Researcher: The site on this OmpR/PhoB-type domain-containing protein from an unclassified Arthrobacter mixes arginines and lysines with an exposed, partly hydrophobic strand. How does a small binder satisfy both?

The target is MQLAAPTGSPSLSRRAVRYEGSYGSIELRGSTLRINGAPVRLAPAPLAVFGALLEARGAVLTRAHLASILPGVADAHALDMTVSRLRKALPDPRLVATVVKRGYRIPV

The starting 72-residue minibinder is MSLEELFEKRIKEQEESGNYTIDQIIEDVFNEGKKQGEKEAKKEIKELVKKYIGDDYSPEALDDLLEYLANQ

In silico complex, binder last:
Amino acid sequence: MQLAAPTGSPSLSRRAVRYEGSYGSIELRGSTLRINGAPVRLAPAPLAVFGALLEARGAVLTRAHLASILPGVADAHALDMTVSRLRKALPDPRLVATVVKRGYRIPV
Amino acid sequence: MSLEELFEKRIKEQEESGNYTIDQIIEDVFNEGKKQGEKEAKKEIKELVKKYIGDDYSPEALDDLLEYLANQ
Repeated sequence: MQLAAPTGSPSLSRRAVRYEGSYGSIELRGSTLRINGAPVRLAPAPLAVFGALLEARGAVLTRAHLASILPGVADAHALDMTVSRLRKALPDPRLVATVVKRGYRIPV
Repeated sequence: MSLEELFEKRIKEQEESGNYTIDQIIEDVFNEGKKQGEKEAKKEIKELVKKYIGDDYSPEALDDLLEYLANQ
């Protein structure tokens, strides 16, 4: 299932993705993110990355896969910088974990 | 045991579990190392990550994680 702009695919933007992880209860509905019930605001690129990790429900996503959802910022270094921005915006940076030589995941 | 020995032990244990994350190893080693001094622990962990992990974990991400853990 692919996330799309609200005007093009409104049913996807209304669906909530919920995940209970080691470092918190996470809910994403459209662009509205809550962690442990508190709203968290993310810029579009960090939000896209976090949304993909949530859809994976703790599975490891490769850097190549994550880069493919960020047109215009498509190399591994630019992805790592986006993940760095994501971690800084989260209430706990442990919500995104690095899997050496593989990529990233939300810890279970 | 030294922090390096602990770091290597945790890498081996995580590889055997099949669900390996470097973030969990850094946290465990930092929590042990800060008992002897927080600034020294941060310095040693940065060297260990560079030595054993290399570029697969960015220095900026490591600084952010260590700062978070120190403020817990």

Modeller: The structures are computed, and every effect on binding is a model's judgement rather than a measurement. Initially, the binder's I22 pairs backbones with the target's strand at T98, while its acidic residues meet the target's R63, R87, K88 and R94.

Researcher: What does the binder change D23E/A61D do?

Modeller: Predicted binding is greatly improved, making this the best design so far. In helix 2, E23 keeps the salt bridge to the target's R87 and the hydrogen bond to the T98 backbone, and adds another to T98. In helix 4, A61 only grazed R87, whereas D61 forms a salt bridge with it and hydrogen-bonds to the target's S84. Either change could account for the gain, which comes despite the binder's E27 losing a hydrogen bond to the target's Y23.

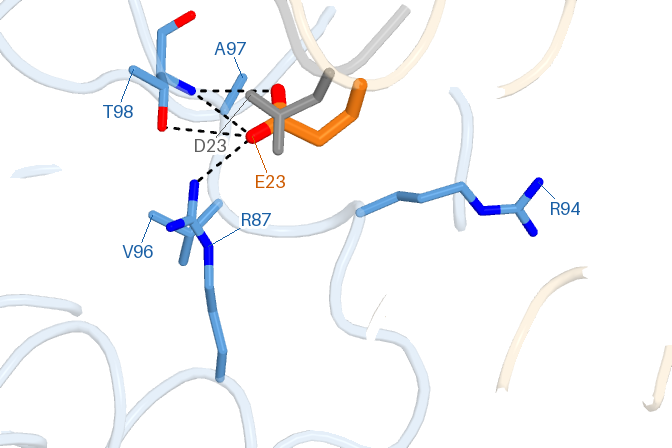
D23E near the target's R87, A97 and T98, with the old side chain gray, the new one orange and target residues blue. Throughout, dashed lines are the polar contacts of just the one model drawn; the text counts only contacts that most of the models share.

Researcher: Building on that, what about Y57M/E60R/Q72R?

Modeller: Predicted binding is reduced. The loop residue Y57 rested against the target's T98, which methionine hardly reaches. R60 gives up helix 4's salt bridge to the target's K88, and the terminal R72 sits near the target's R94. Adding positive charge to face a basic surface probably contributes.

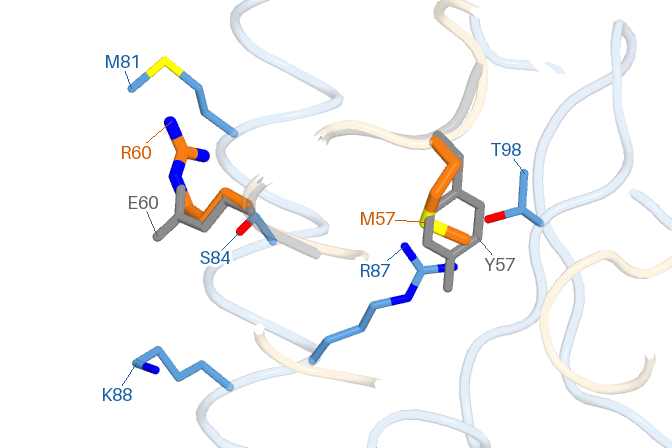
E60R and Y57M beside the target's S84, K88 and T98.

Researcher: And Y57Q/L65E/L69E?

Modeller: Predicted binding is sharply reduced, and the binder cannot be placed reliably. The ring against the target's T98 is gone, as are the helix 4 leucines that skimmed its R94. Those leucines may support the binder's own fold, but that is an inference.

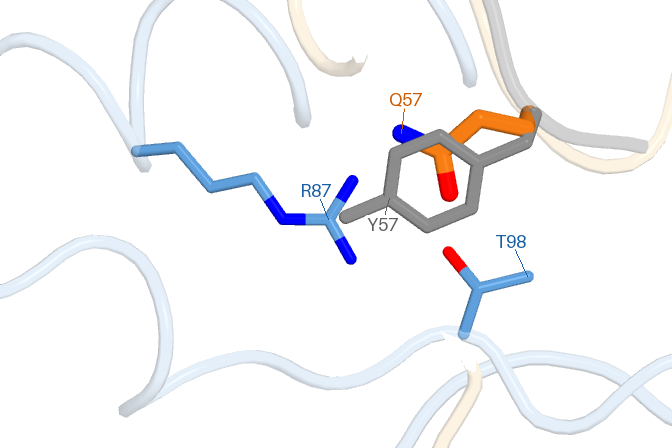
Y57Q with the target's R87 and T98.

Researcher: How does I53T/L65S/L69M fare?

Modeller: It leaves predicted binding much reduced, with no dependable pose. I53, in helix 3, lay against the target's V100, and threonine offers less hydrophobic surface. Both helix 4 leucines change too, so the cause is unresolved.

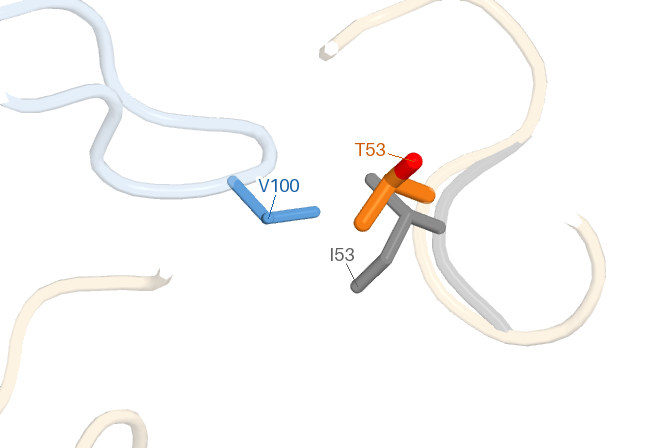
I53T next to the target's V100.

Researcher: What happens with E60K/Y68A?

Modeller: Predicted binding is greatly reduced. K60 replaces a salt bridge with a like charge beside the target's K88. In helix 4, Y68 hydrogen-bonded to the target's D92 and R94 and covered D92 and P93, while alanine retains only the P93 contact. The binder's L65 and L69 settle against R94, apparently without compensating.

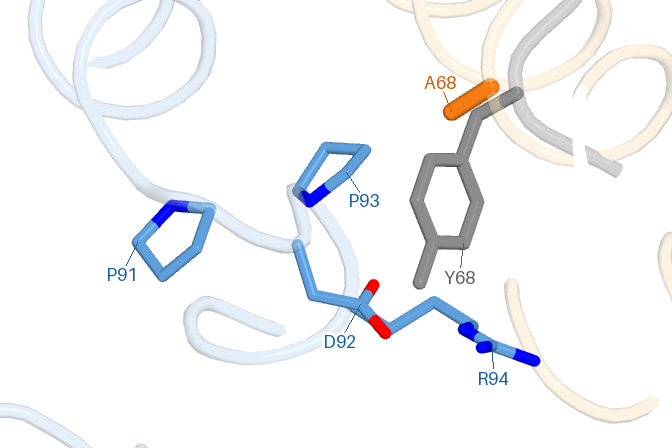
Y68A by the target's D92, P93 and R94.

Researcher: What of Q14V/I22S/L65D?

Modeller: Predicted binding is heavily reduced, and the complex becomes uncertain. Q14, in helix 1, only brushed the target's strand, but I22 in helix 2 leaned on the target's V100. A small polar serine could weaken that contact, while aspartate at 65 could unsettle helix 4.

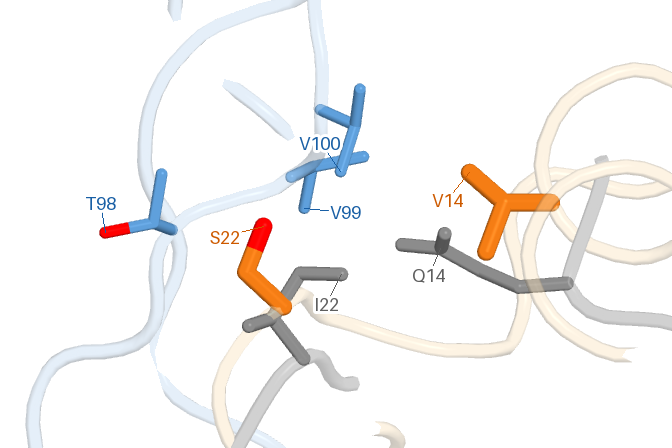
I22S and Q14V along the target's T98, V99 and V100.

Researcher: And G18A/E27G/L65E?

Modeller: Again predicted binding is much reduced, with no trustworthy placement. The loop residue G18 and L65 had only marginal target contacts. Glycine at 27 removes the side chain that paired with the target's R94 and may also loosen helix 2.

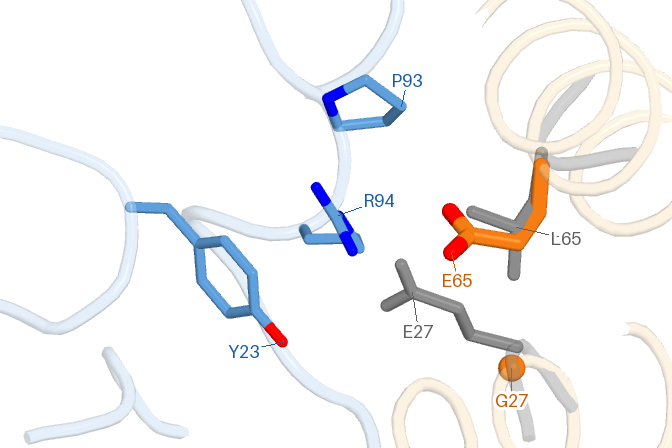
L65E and E27G near the target's Y23, P93 and R94.

Researcher: What does T21I/E60D/D61N do?

Modeller: Predicted binding is strongly reduced. Yet the loop's I21 still touches the target's A97, and D60 still pairs with its K88. N61 keeps the hydrogen bond to the target's S84 but, being neutral, loses the R87 salt bridge. That charge is the likeliest explanation, though it is not isolated.

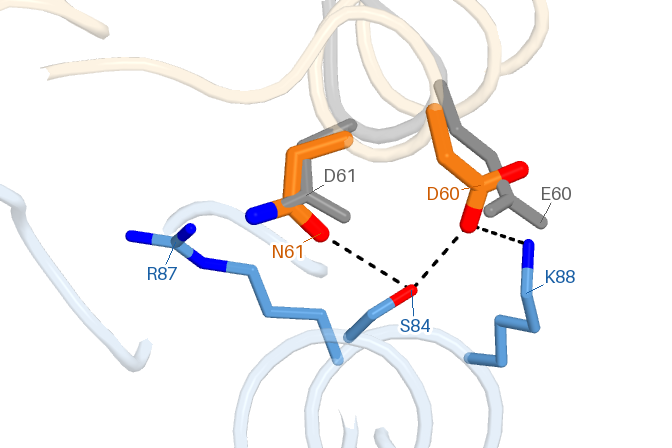
D61N and E60D facing the target's S84, R87 and K88.

Researcher: How about E23F/E27D/L65A?

Modeller: Predicted binding is severely reduced, and no reliable arrangement emerges. Phenylalanine cannot reproduce E23's salt bridge to the target's R87 or its side-chain hydrogen bonding at T98. The shorter D27 may also struggle to reach the target's R94, and A65 removes hydrophobic bulk.

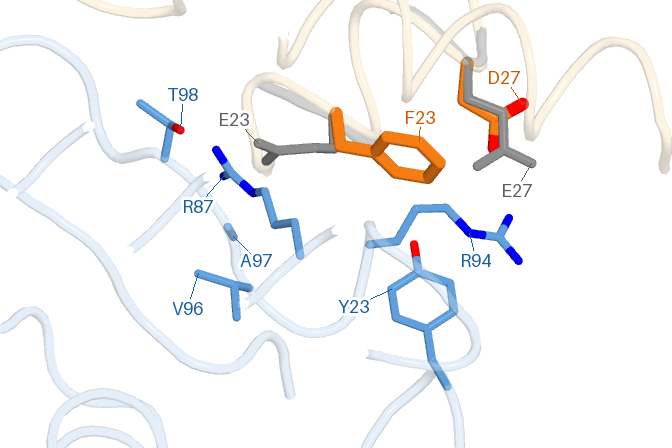
E23F and E27D laid onto the earlier design's pose, near the target's R87, R94 and T98.

Researcher: And D56Y/D61E/Y68K?

Modeller: The result is greatly reduced predicted binding, without a credible pose. The loop's D56 touched the target's V100 and hydrogen-bonded to its K101 backbone, where tyrosine may fit poorly. E61 keeps its charge but alters the reach toward the target's S84 and R87, and K68 puts a positive charge where a ring met its R94.

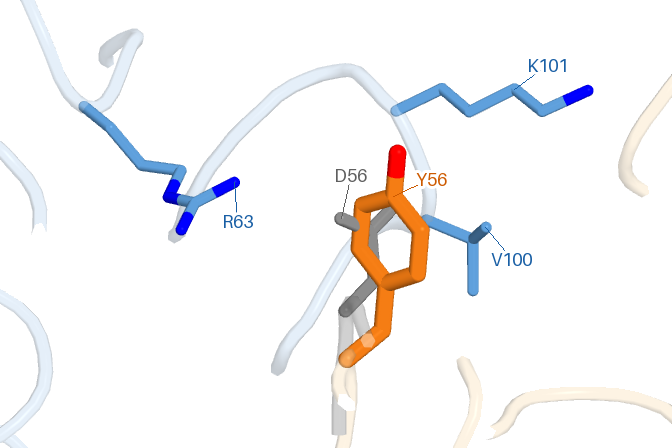
D56Y among the target's R63, V100 and K101.

Researcher: What comes of E23R/E27K?

Modeller: Predicted binding is drastically reduced, and the binder's position is uncertain. These glutamates paired with the target's R87 and R94, so reversing their charges presumably turns attraction into repulsion.

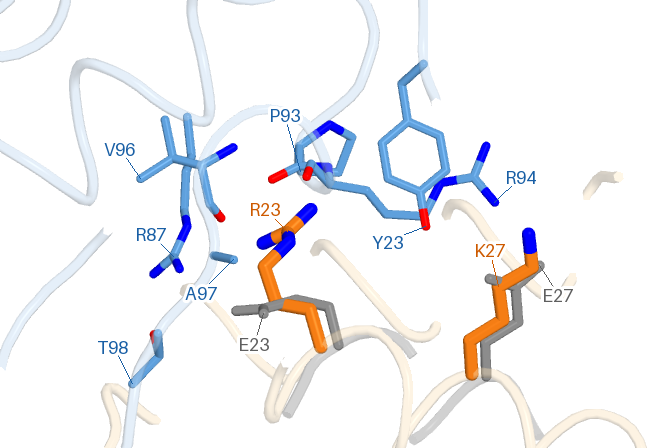
E23R and E27K laid onto the earlier design's pose, beside the target's R87 and R94.

Researcher: And G18A/E23Y?

Modeller: Here too predicted binding is greatly reduced, with no convincing pose. Tyrosine can hydrogen-bond but lacks the charge that suited the target's R87. That fits the other replacements of E23, although losing the flexible glycine near the target's R105 could also matter.

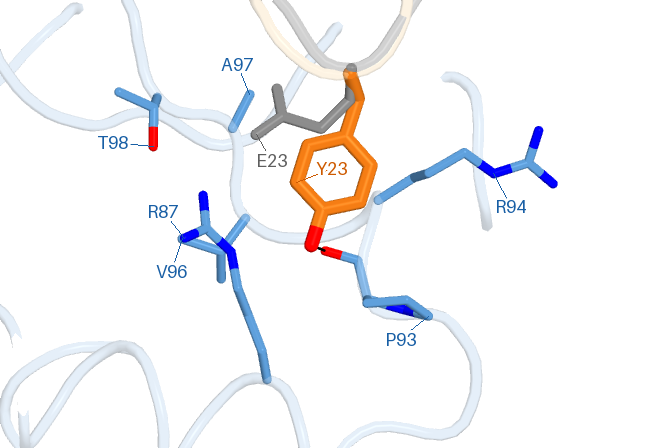
E23Y with the target's R87, A97 and T98.

Researcher: What does I11M/I22V/Y68F give?

Modeller: Predicted binding is improved, and this becomes the best design so far. M11, in helix 1, now just reaches the target's V100. V22 trades contact with V100 for contact with the target's T98, restoring the starting backbone pairing. F68 loses tyrosine's hydrogen bonds but lies against the target's D92, P93 and R94, suggesting the ring matters more than the hydroxyl. The binder's Q14 also gains contact with the target's V99 and a hydrogen bond to the V100 backbone, and its N19 backbone bonds to the target's R105. No single change can take the credit.

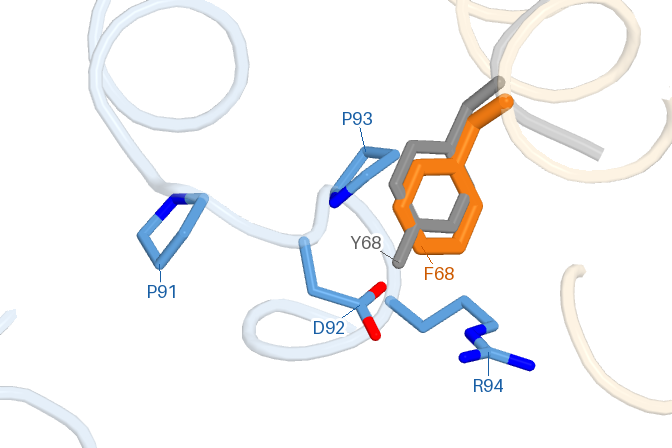
Y68F against the target's D92, P93 and R94.

Researcher: From that design, what about E44I/L62A?

Modeller: Predicted binding is essentially unchanged, so neither is kept. Position 44 in helix 3 and position 62 in helix 4 have no consistent target contact before or after. The binder's N19 loses its bond to the target's R105, and Y57 its contact with R87, at little apparent cost.

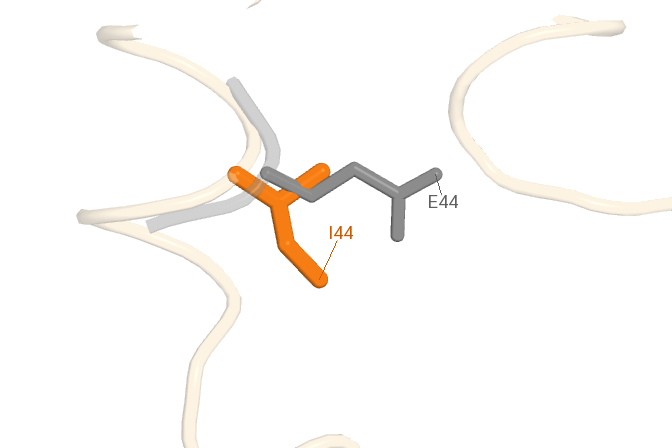
E44I, with no target residue close enough to draw.

Researcher: And D28N/E44I?

Modeller: Predicted binding is again about unchanged, and the best design so far stands. Position 28 in helix 2, like 44, makes no lasting target contact, which probably explains why these acids are dispensable.

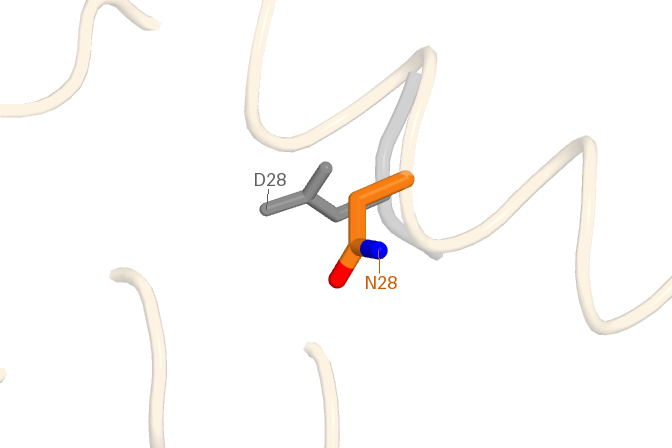
D28N, with no target residue near enough to show.

Researcher: How does Q14W/L65Y/Q72D do?

Modeller: Predicted binding is greatly reduced. W14 still touches the target's V99 but loses glutamine's hydrogen bond to the V100 backbone, and the binder's V22 no longer pairs with T98. D72 loses a hydrogen bond to the target's R94 despite its opposite charge. Y65 sits more fully against the target's P93 and R94, but that seems not to offset these losses.

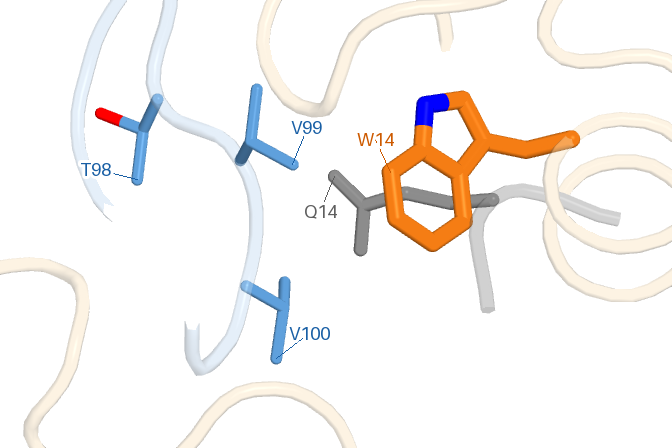
Q14W alongside the target's T98, V99 and V100.

Researcher: And T21I/I53L?

Modeller: This leaves predicted binding roughly unchanged, and it is not carried forward. L53 covers the target's V100 as isoleucine did, while I21 only grazes the target's A97, which threonine touched more fully. The binder's Q14 also loses its bond to the target's V100, so that bond alone seems inessential. The tolerance of T21I here points toward E60D or D61N for the earlier decline.

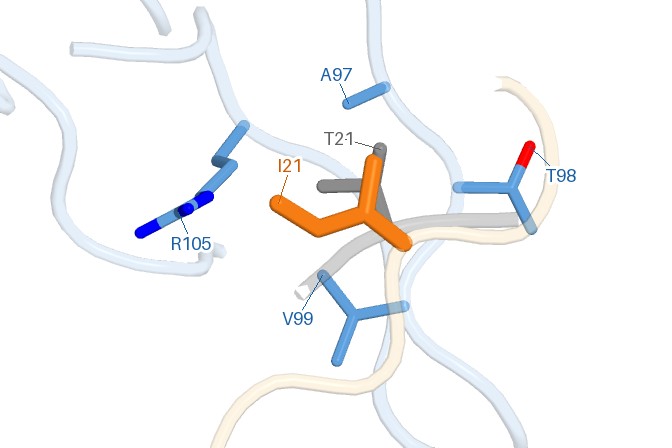
T21I near the target's A97, T98 and R105.

Researcher: Which design is best overall?

Modeller: The one carrying I11M/I22V/D23E/A61D/Y68F. Its predicted binding is greatly improved over the start, and its interface is confidently modelled.

Its sequence is MSLEELFEKRMKEQEESGNYTVEQIIEDVFNEGKKQGEKEAKKEIKELVKKYIGDDYSPEDLDDLLEFLANQ

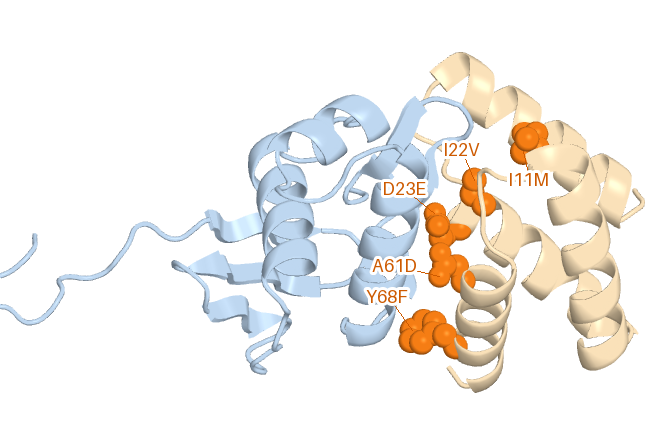
The final complex, with the target pale blue, the binder pale orange and side chains that differ from the start as orange spheres.

Researcher: So what does this target want from a binder?

Modeller: The predictions favor acids placed against its basic residues: the binder's E23 and D61 at R87, E27 at R94, E60 and D64 at K88, and D56 at R63. Along the target's T98 to V100 stretch, they favor valine or isoleucine at binder position 22 with backbone pairing, isoleucine or leucine at 53, tyrosine at 57 and glutamine at 14. An aromatic ring at 68 suits the target's D92 to R94 patch.

They disfavor positive charges at binder positions 23, 27 and 60, rings at 23, and losing the charge at 61. L65 also seems worth keeping, since every candidate replacing it has much reduced predicted binding. All these changes come in combinations, so each preference remains an inference.